Side-chain replacements in a minibinder against a polyketide cyclase

The surface that the binder covered on this polyketide cyclase from Bacteroidia was largely hydrophobic, assembled from strands, loops and helices, with several charged side chains among them.

Target sequence: MTEFVSELKVIQHSDSDIFRVLSDLRNLELVKGMIPEDKIKDFNFDKDTVSFTVDAIGKVTFEVIDRQPNRQVRFKSLRLPFDIIMELNLNSIAEKETELSMLVQTNLNPFMRGMVEKPMKEAVNRISDALTNLPYDKI

Starting binder, 64 residues: SRRRRNMTRRARRQAIINLRMSIAFLRIVRALLDIFGPSEEVIEEDEELEEELEEELEEAEAAE

Here is the predicted structure of the unmutated complex.
């Protein structure tokens, strides 16, 4: 099991506001209109799932598999030959200061790990950065 | 040499599977970046790696 962890990010919002937004995938509506249509195909979501079509793979779905109020949301890929588990972890350090980290766990053989380790590590950090900038108090 | 002869059809088939799996993984990573945290630099690096792996895959498949 290979793990990729983001750098810790401090978000100037309460853990409850952040958790409310990140634990409900309907909030992907906030970013849907900003994604060029040629980048994402068949982008659909509800409270618990998100799906999209990836060339040569087909439909990829991620499902929320655990919600720990104000502390953690876990997502899991469905029906892929490699499992991808993503965790968003929150730690309140003050009323409007919350630490966020992202952990990705996946079962990669040594060949795959050598090839995808760097891009995946960079990706988790970039996704975490984007999550720090959401308008949590306005959702 | 014996080592070259023992790089068998089976080893070549495994390399093809590994390349296809790596390419699939990178495509999922890029899709996630497009949705959650786009960065042109990271996306470009992901795309360049995918292109390199597709070239390796094509070479491996042609040797089949």
């Amino acid at each position: 099991m290979t793990e990729f962890v983001s750098e810790l990010k401090v978000i100037q919002h309460s853990d409850s506001d952040i958790f409310r937004v990140l634990s409900d995938l309907r909030n992907l509506e906030l970013v849907k209109g900003m994604i060029p249509e040629d980048k994402i195909k068949d982008f659909n979501f509800d409270k618990d799932t998100v799906s999209f079509t990836v060339d040569a793979i087909g439909k990829v779905t991620f499902e929320v598999i655990d919600r720990q109020p104000n502390r953690q949301v876990r997502f899991k890929s469905l029906r892929l030959p490699f499992d991808i588990i993503m965790e968003l972890n929150l730690n309140s350090i003050a009323e409007k200061e919350t630490e966020l980290s992202m952990l990705v766990q996946t079962n990669l053989n040594p060949f795959m790990r050598g090839m995808v380790e760097k891009p995946m590590k960079e990706a988790v950090n970039r996704i975490s950065d984007a999550l720090t900038n959401l308008p949590y108090d306005k959702i | 040499s014996r080592r070259r002869r023992n790089m068998t059809r089976r080893a070549r088939r495994q390399a093809i599977i590994n390349l296809r799996m790596s390419i699939a993984f990178l495509r999922i990573v890029r899709a996630l970046l497009d949705i959650f945290g786009p960065s042109e630099e990271v996306i470009e690096e992901d795309e360049e790696l995918e292109e390199e792996l597709e070239e390796e895959l094509e070479e491996a498949e042609a040797a089949e």

The binder's first helix lay across the target's F52, I57, F82 and V116, while its second ran past the target's M115, P119 and E122. All structures and effects on binding were computed rather than measured, and may be mistaken. Each step was built on, and compared with, the best design so far, called the incumbent.

Step 1. P38I replaced a proline in the binder's connecting loop that had no lasting contact with the target. Predicted affinity rose, and the variant became the incumbent. I38 rested against the target's R126, probably using the hydrocarbon stretch of the arginine as a packing surface.

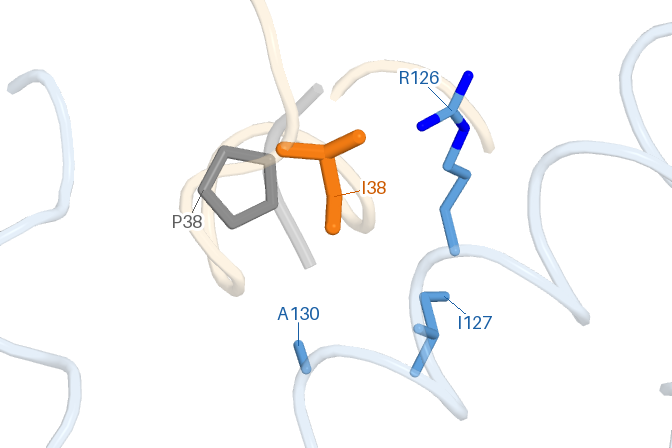
P38I near the target's R126, I127 and A130, with the old side chain gray, the new one orange and target residues blue. Here and below, any dashes link polar atoms that lie close in one sampled model; the text goes by what most predictions agree on, which may be fewer bonds.

Step 2. L19I, M21Y and R27E altered the first helix, where L19 had touched the target's F111, M21 had met P81, F82 and M112, and R27 had grazed V54 through I57. Predicted affinity was about level, so the incumbent stayed. I19 kept its partner, Y21 added the target's I57, and E27 hydrogen-bonded to the target's backbone at D55 and A56. Repulsion from the acidic D55 may have offset those gains.

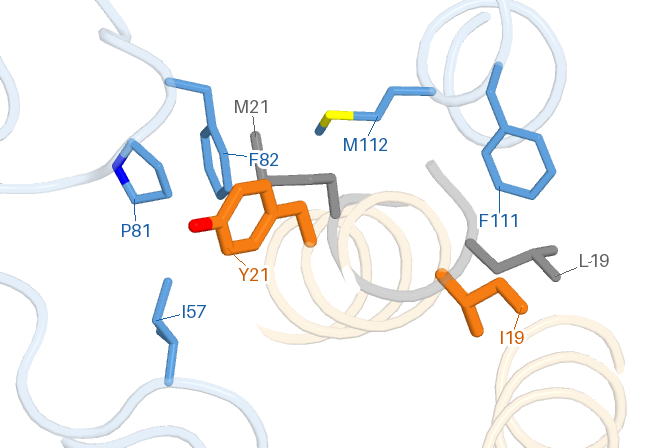
M21Y and L19I with the target's I57, P81, F82, F111 and M112.

Step 3. L26E, I28L and F36W came together. On the target, L26 had covered V116 and P119, I28 had nestled among I57, V60, L80 and F82, and F36 had met I127 and A130. The variant was predicted to bind far worse and could not be placed reliably. Burying a glutamate against nonpolar residues was a plausible cause, although either change of shape could also have contributed.

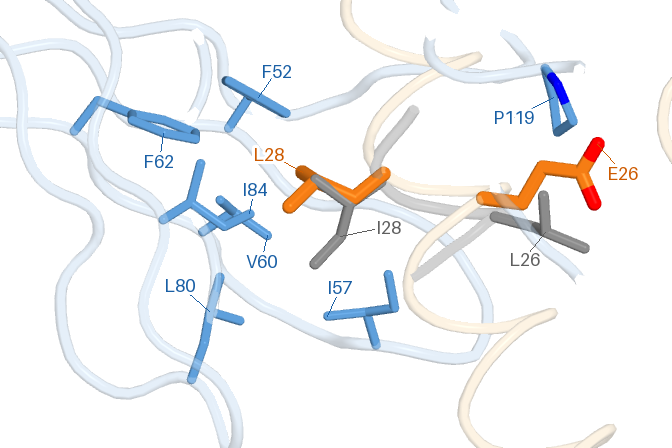
I28L and L26E with the target's I57, V60, F62, L80 and P119.

Step 4. S22A, I38M and D46I were combined. S22 had skimmed the target's F111, M112, M115 and V116, I38 had touched its R126, and D46 had lain on its P119, near the like-charged E122. The set was predicted to be tolerated, without gain, and was not kept. A22 only brushed the target's M112, M38 met A130 instead of R126, and I46 stayed on P119. The individual effects may have been small or may have cancelled.

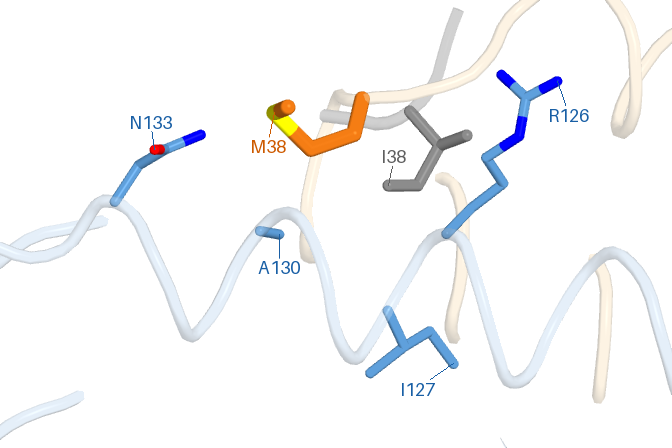
I38M beside the target's R126, I127, A130 and N133.

Step 5. L26W, L33W and L49W enlarged three binder leucines, which had touched the target's V116 and P119, its A123, and its P119, respectively. Predicted affinity fell steeply. W26 lost the target's V116, but W33 added R126, I127 and a hydrogen bond to the A123 backbone, and W49 added M115 and V116. The extra contacts did not explain the fall; three bulky rings may have strained the fit.

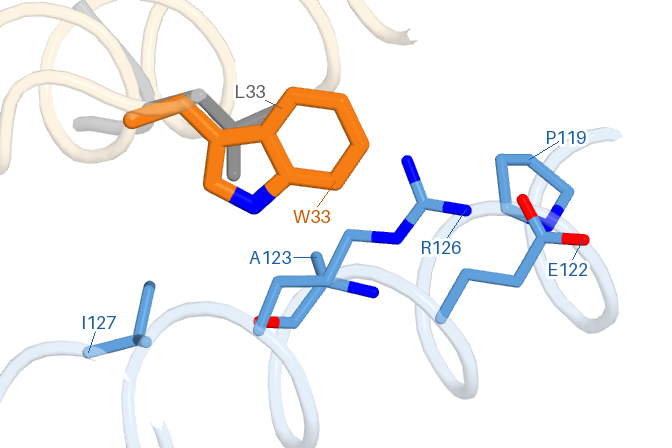
W33, from L33W, with the target's P119, E122, A123, R126 and I127.

Step 6. S22M lengthened a serine that only just reached the target's F111, M112, M115 and V116. The variant was expected to be a weaker binder. M22 settled against these residues, but the binder's L19 lost F111 and its M21 lost P81. Filling the space apparently came at the neighbors' expense.

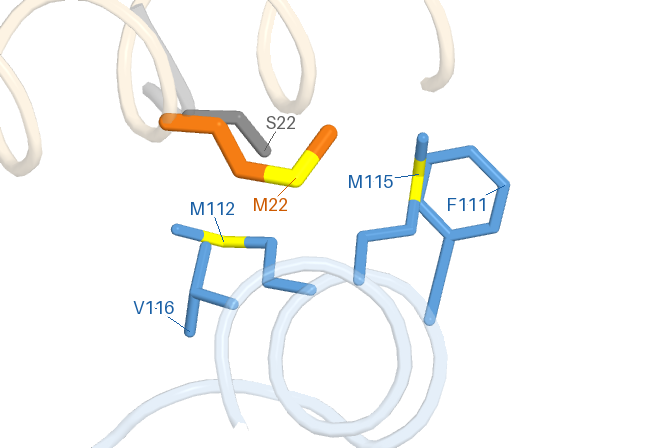
S22M with the target's F111, M112, M115 and V116.

Step 7. V29L extended a valine in glancing contact with the target's P119, M120 and A123. Predicted affinity hardly moved, and the incumbent stood. L29 engaged the same residues more fully, and the binder's L32 gained the target's F62, suggesting that closer packing here was worth little.

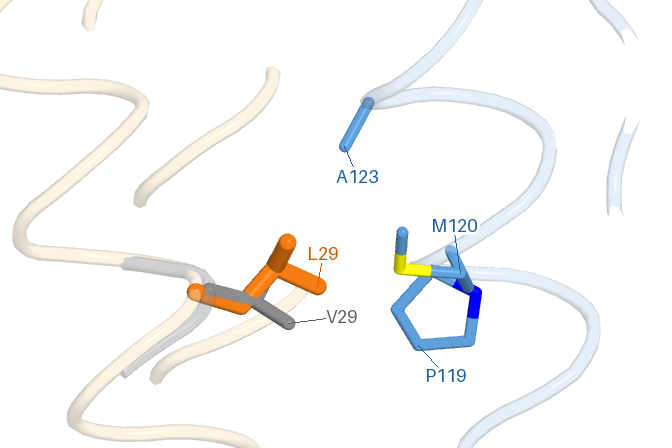
V29L facing the target's P119, M120 and A123.

Step 8. A24L enlarged an alanine lying against the target's I57 and F82. The replacement was predicted to be tolerated but no better, and was set aside. L24 added the target's P81 and the binder's R27 gained I57, while its I28 and A31 lost I57 and F52, respectively. Packing seemed merely to have been redistributed.

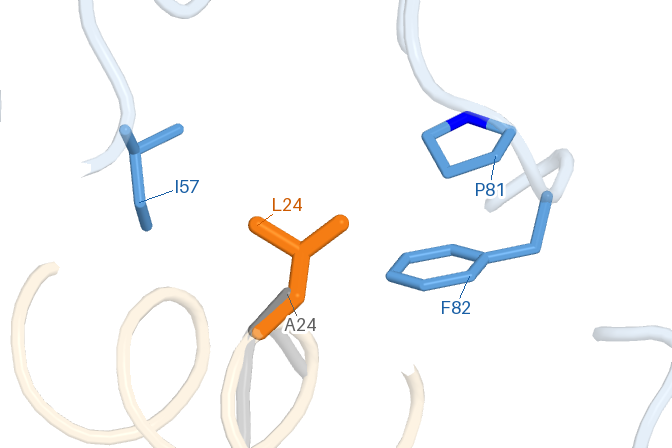
A24L with the target's I57, P81 and F82.

Step 9. I28N put an amide where isoleucine had sat among the target's I57, V60, L80 and F82. It was predicted to be severely damaging, and no dependable binding arrangement emerged. Asparagine probably could not recover, in this oily pocket, the hydrogen bonds it would give up with water.

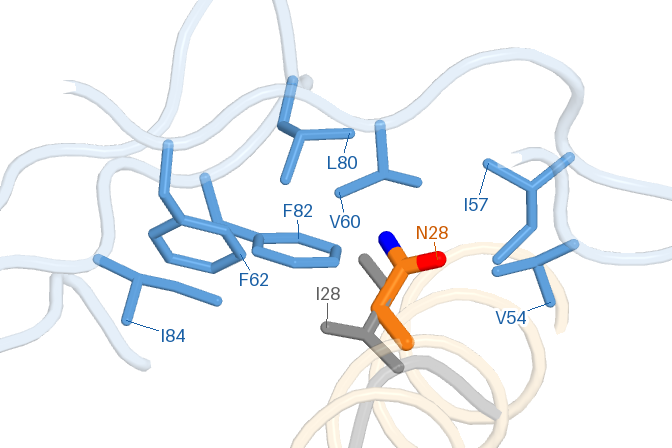
I28N overlaid on the incumbent's pose, among the target's I57, V60, F62, L80 and F82.

Step 10. N18L replaced an asparagine that hydrogen-bonded to the target's N109 and leaned on its F111. The change was expected to reduce affinity greatly, and the binder's placement became uncertain. Leucine is similar in size but its side chain cannot hydrogen-bond, so the polar link probably helped to anchor the helix.

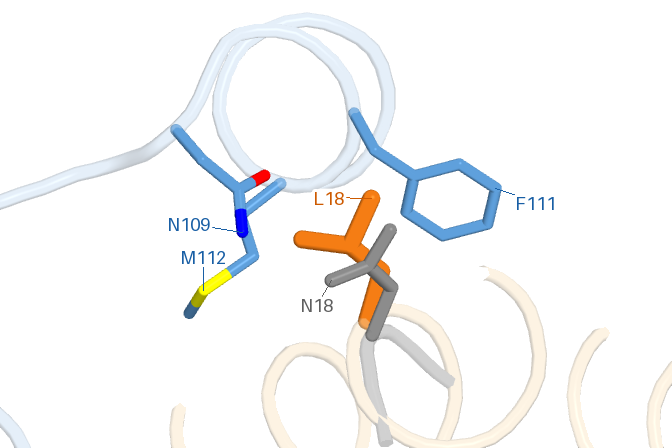
N18L overlaid on the incumbent's pose, near the target's N109, F111 and M112.

Step 11. E47A trimmed a second-helix glutamate that made no persistent contact with the target. The variant was predicted to bind about as well and was not adopted. A47 likewise found no partner, the likely reason it mattered so little.

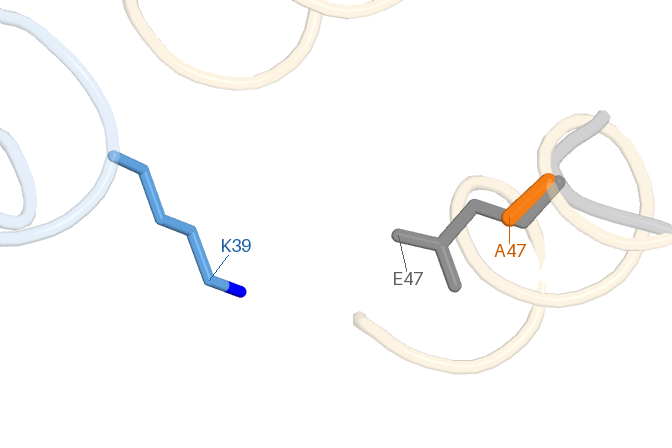
E47A shown with the target's K39.

Step 12. L33V, E45K and D46T were made together. L33 had touched the target's A123 and D46 its P119, with both binder acids near its E122. Predicted affinity dropped sharply. K45 formed a salt bridge with the target's E122, V33 kept A123, and T46 only grazed P119. These contacts did not account for the loss, although valine and threonine, both branched near the backbone, may have unsettled the helices.

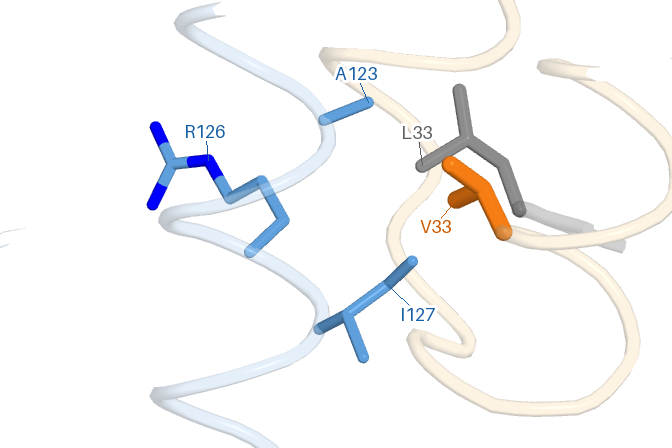
L33V beside the target's A123, R126 and I127.

Step 13. V29Y, A31M and L33I changed the first helix, where V29 had brushed the target's P119, M120 and A123, A31 had rested on F52, and L33 on A123. The result was expected to be a far weaker binder. No trustworthy complex was obtained; crowding by tyrosine or methionine was possible, but no replacement could be singled out.

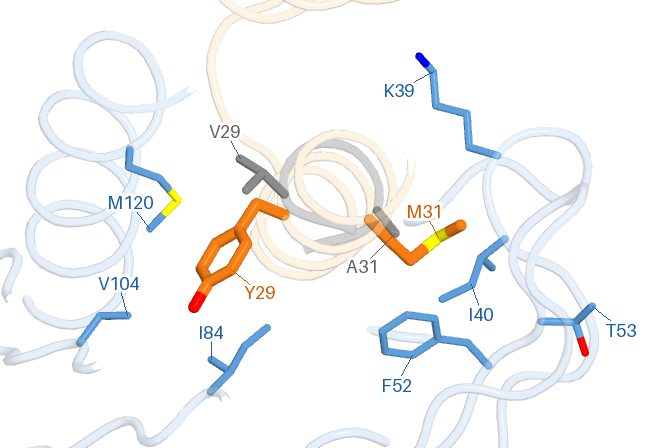
A31M and V29Y with the target's K39, I40, F52, I84 and M120.

Step 14. M21L, A24L and V42I exchanged nonpolar residues. M21 had met the target's P81, F82 and M112, A24 its I57 and F82, and V42 its R126. Predicted affinity held steady, leaving the incumbent in place. Each position kept its partners and L24 again added the target's P81, so these sites appeared to accept varied hydrophobic shapes.

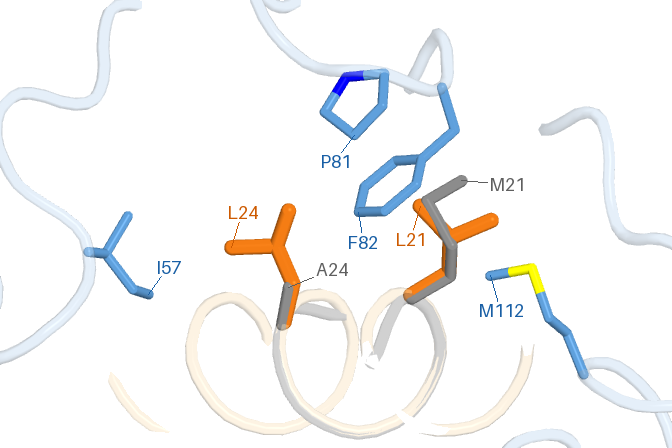
M21L and A24L with the target's I57, P81, F82 and M112.

Step 15. A24M placed a flexible chain where alanine had touched the target's I57 and F82. It was predicted to be neutral and was not retained. Like leucine, M24 reached the target's P81, a contact that seemed to add little.

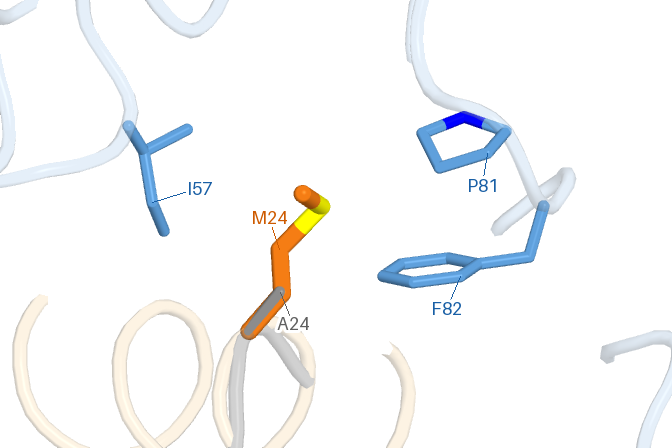
A24M next to the target's I57, P81 and F82.

Step 16. D46V removed the binder aspartate lying on the target's P119, close to E122. The variant was predicted to bind far better and became the incumbent. V46 scarcely reached P119, while the binder's L33 gained the target's I127. Relief of charge repulsion was a plausible contributor. Isoleucine and threonine had also removed the charge, in steps 4 and 12, where the accompanying replacements may have masked a benefit.

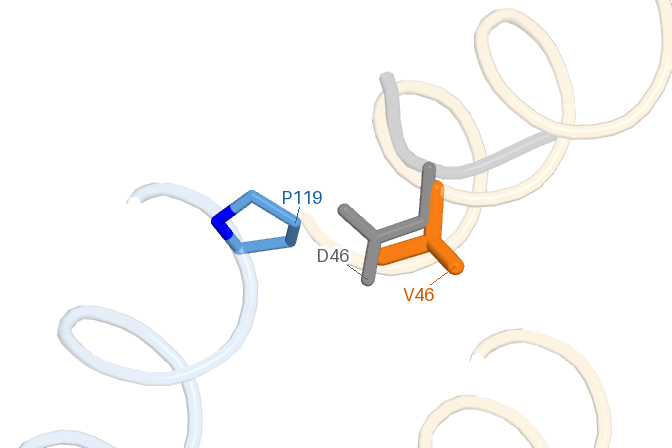
D46V with the target's P119.

Step 17. F25I, L32M and D34I were introduced together. F25 had spanned the target's F82, I84, T106, L108, V116 and M120, L32 had met F52 and F62, and D34 had touched I40 and formed a salt bridge with K39. The combination was expected to enhance affinity and became the incumbent. On the target, I25 kept only F82 and V116, M32 met F52 and M86, and I34 lay along P36, K39 and I40. The binder's I28 also gained F62 and I84. Better overall nonpolar fit may have outweighed the lost ring and salt bridge, but the credit could not be divided.

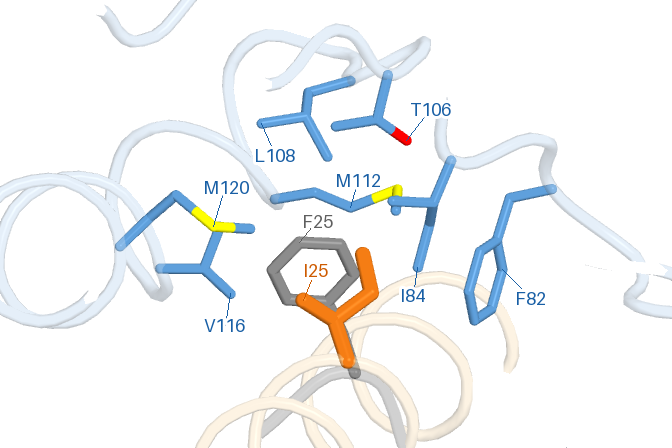
F25I among the target's F82, I84, T106, L108, V116 and M120.

Step 18. I25F, I35A and F36Q altered the first helix. I25 had touched the target's F82 and V116, the binder's I35 had met the target's own I35, I40, F43 and F52, and F36 had covered I127 and L131. Predicted affinity fell greatly, with no reliable placement, and the incumbent remained. Since earlier designs had accommodated F25, lost hydrophobic bulk at binder positions 35 and 36 was the likelier cause.

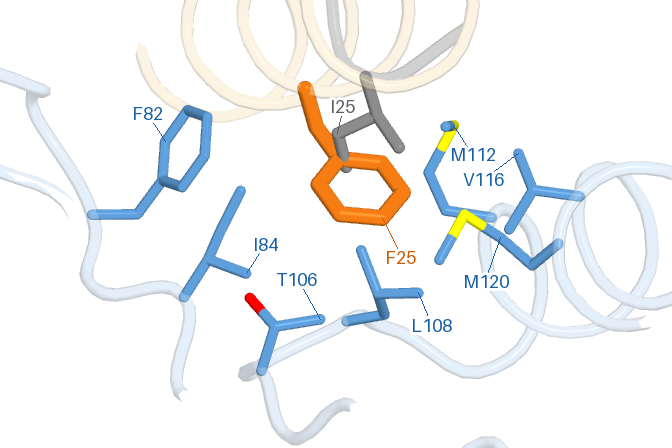
I25F among the target's F82, I84, T106, L108, V116 and M120.

The best design came from step 17 and carried F25I, L32M, D34I, P38I and D46V. It was predicted to bind far better than the start, with a confidently modelled interface.

Final sequence: SRRRRNMTRRARRQAIINLRMSIAILRIVRAMLIIFGISEEVIEEVEELEEELEEELEEAEAAE

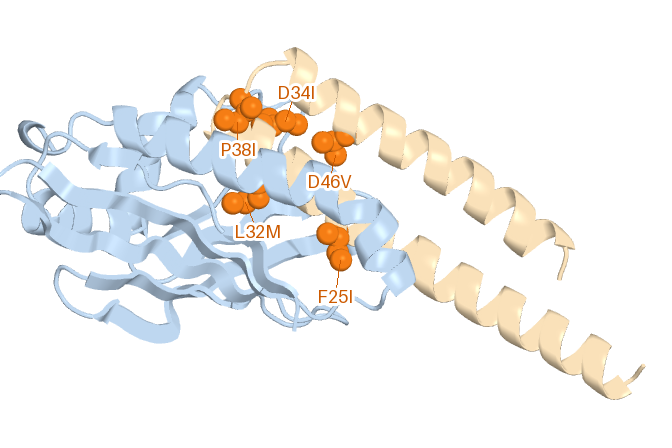
The final complex, with the target pale blue, the binder pale orange and side chains that differ from the start as orange spheres.

The predictions favored a largely hydrophobic first helix, with the binder's I28 in the target's pocket around V60 and F82, and a polar N18 bonded to the target's N109. Large nonpolar residues at binder positions 26, 35 and 36 also seemed important, though they were changed only in combinations. Isoleucine was favored over proline at 38, valine over aspartate at 46, and I25, M32 and I34 as a set, while 21 and 24 accepted several hydrophobic shapes. The predictions argued against polar groups in the nonpolar patches, methionine at 22 and several tryptophans at once, and gave no assurance that an extra contact or salt bridge would help.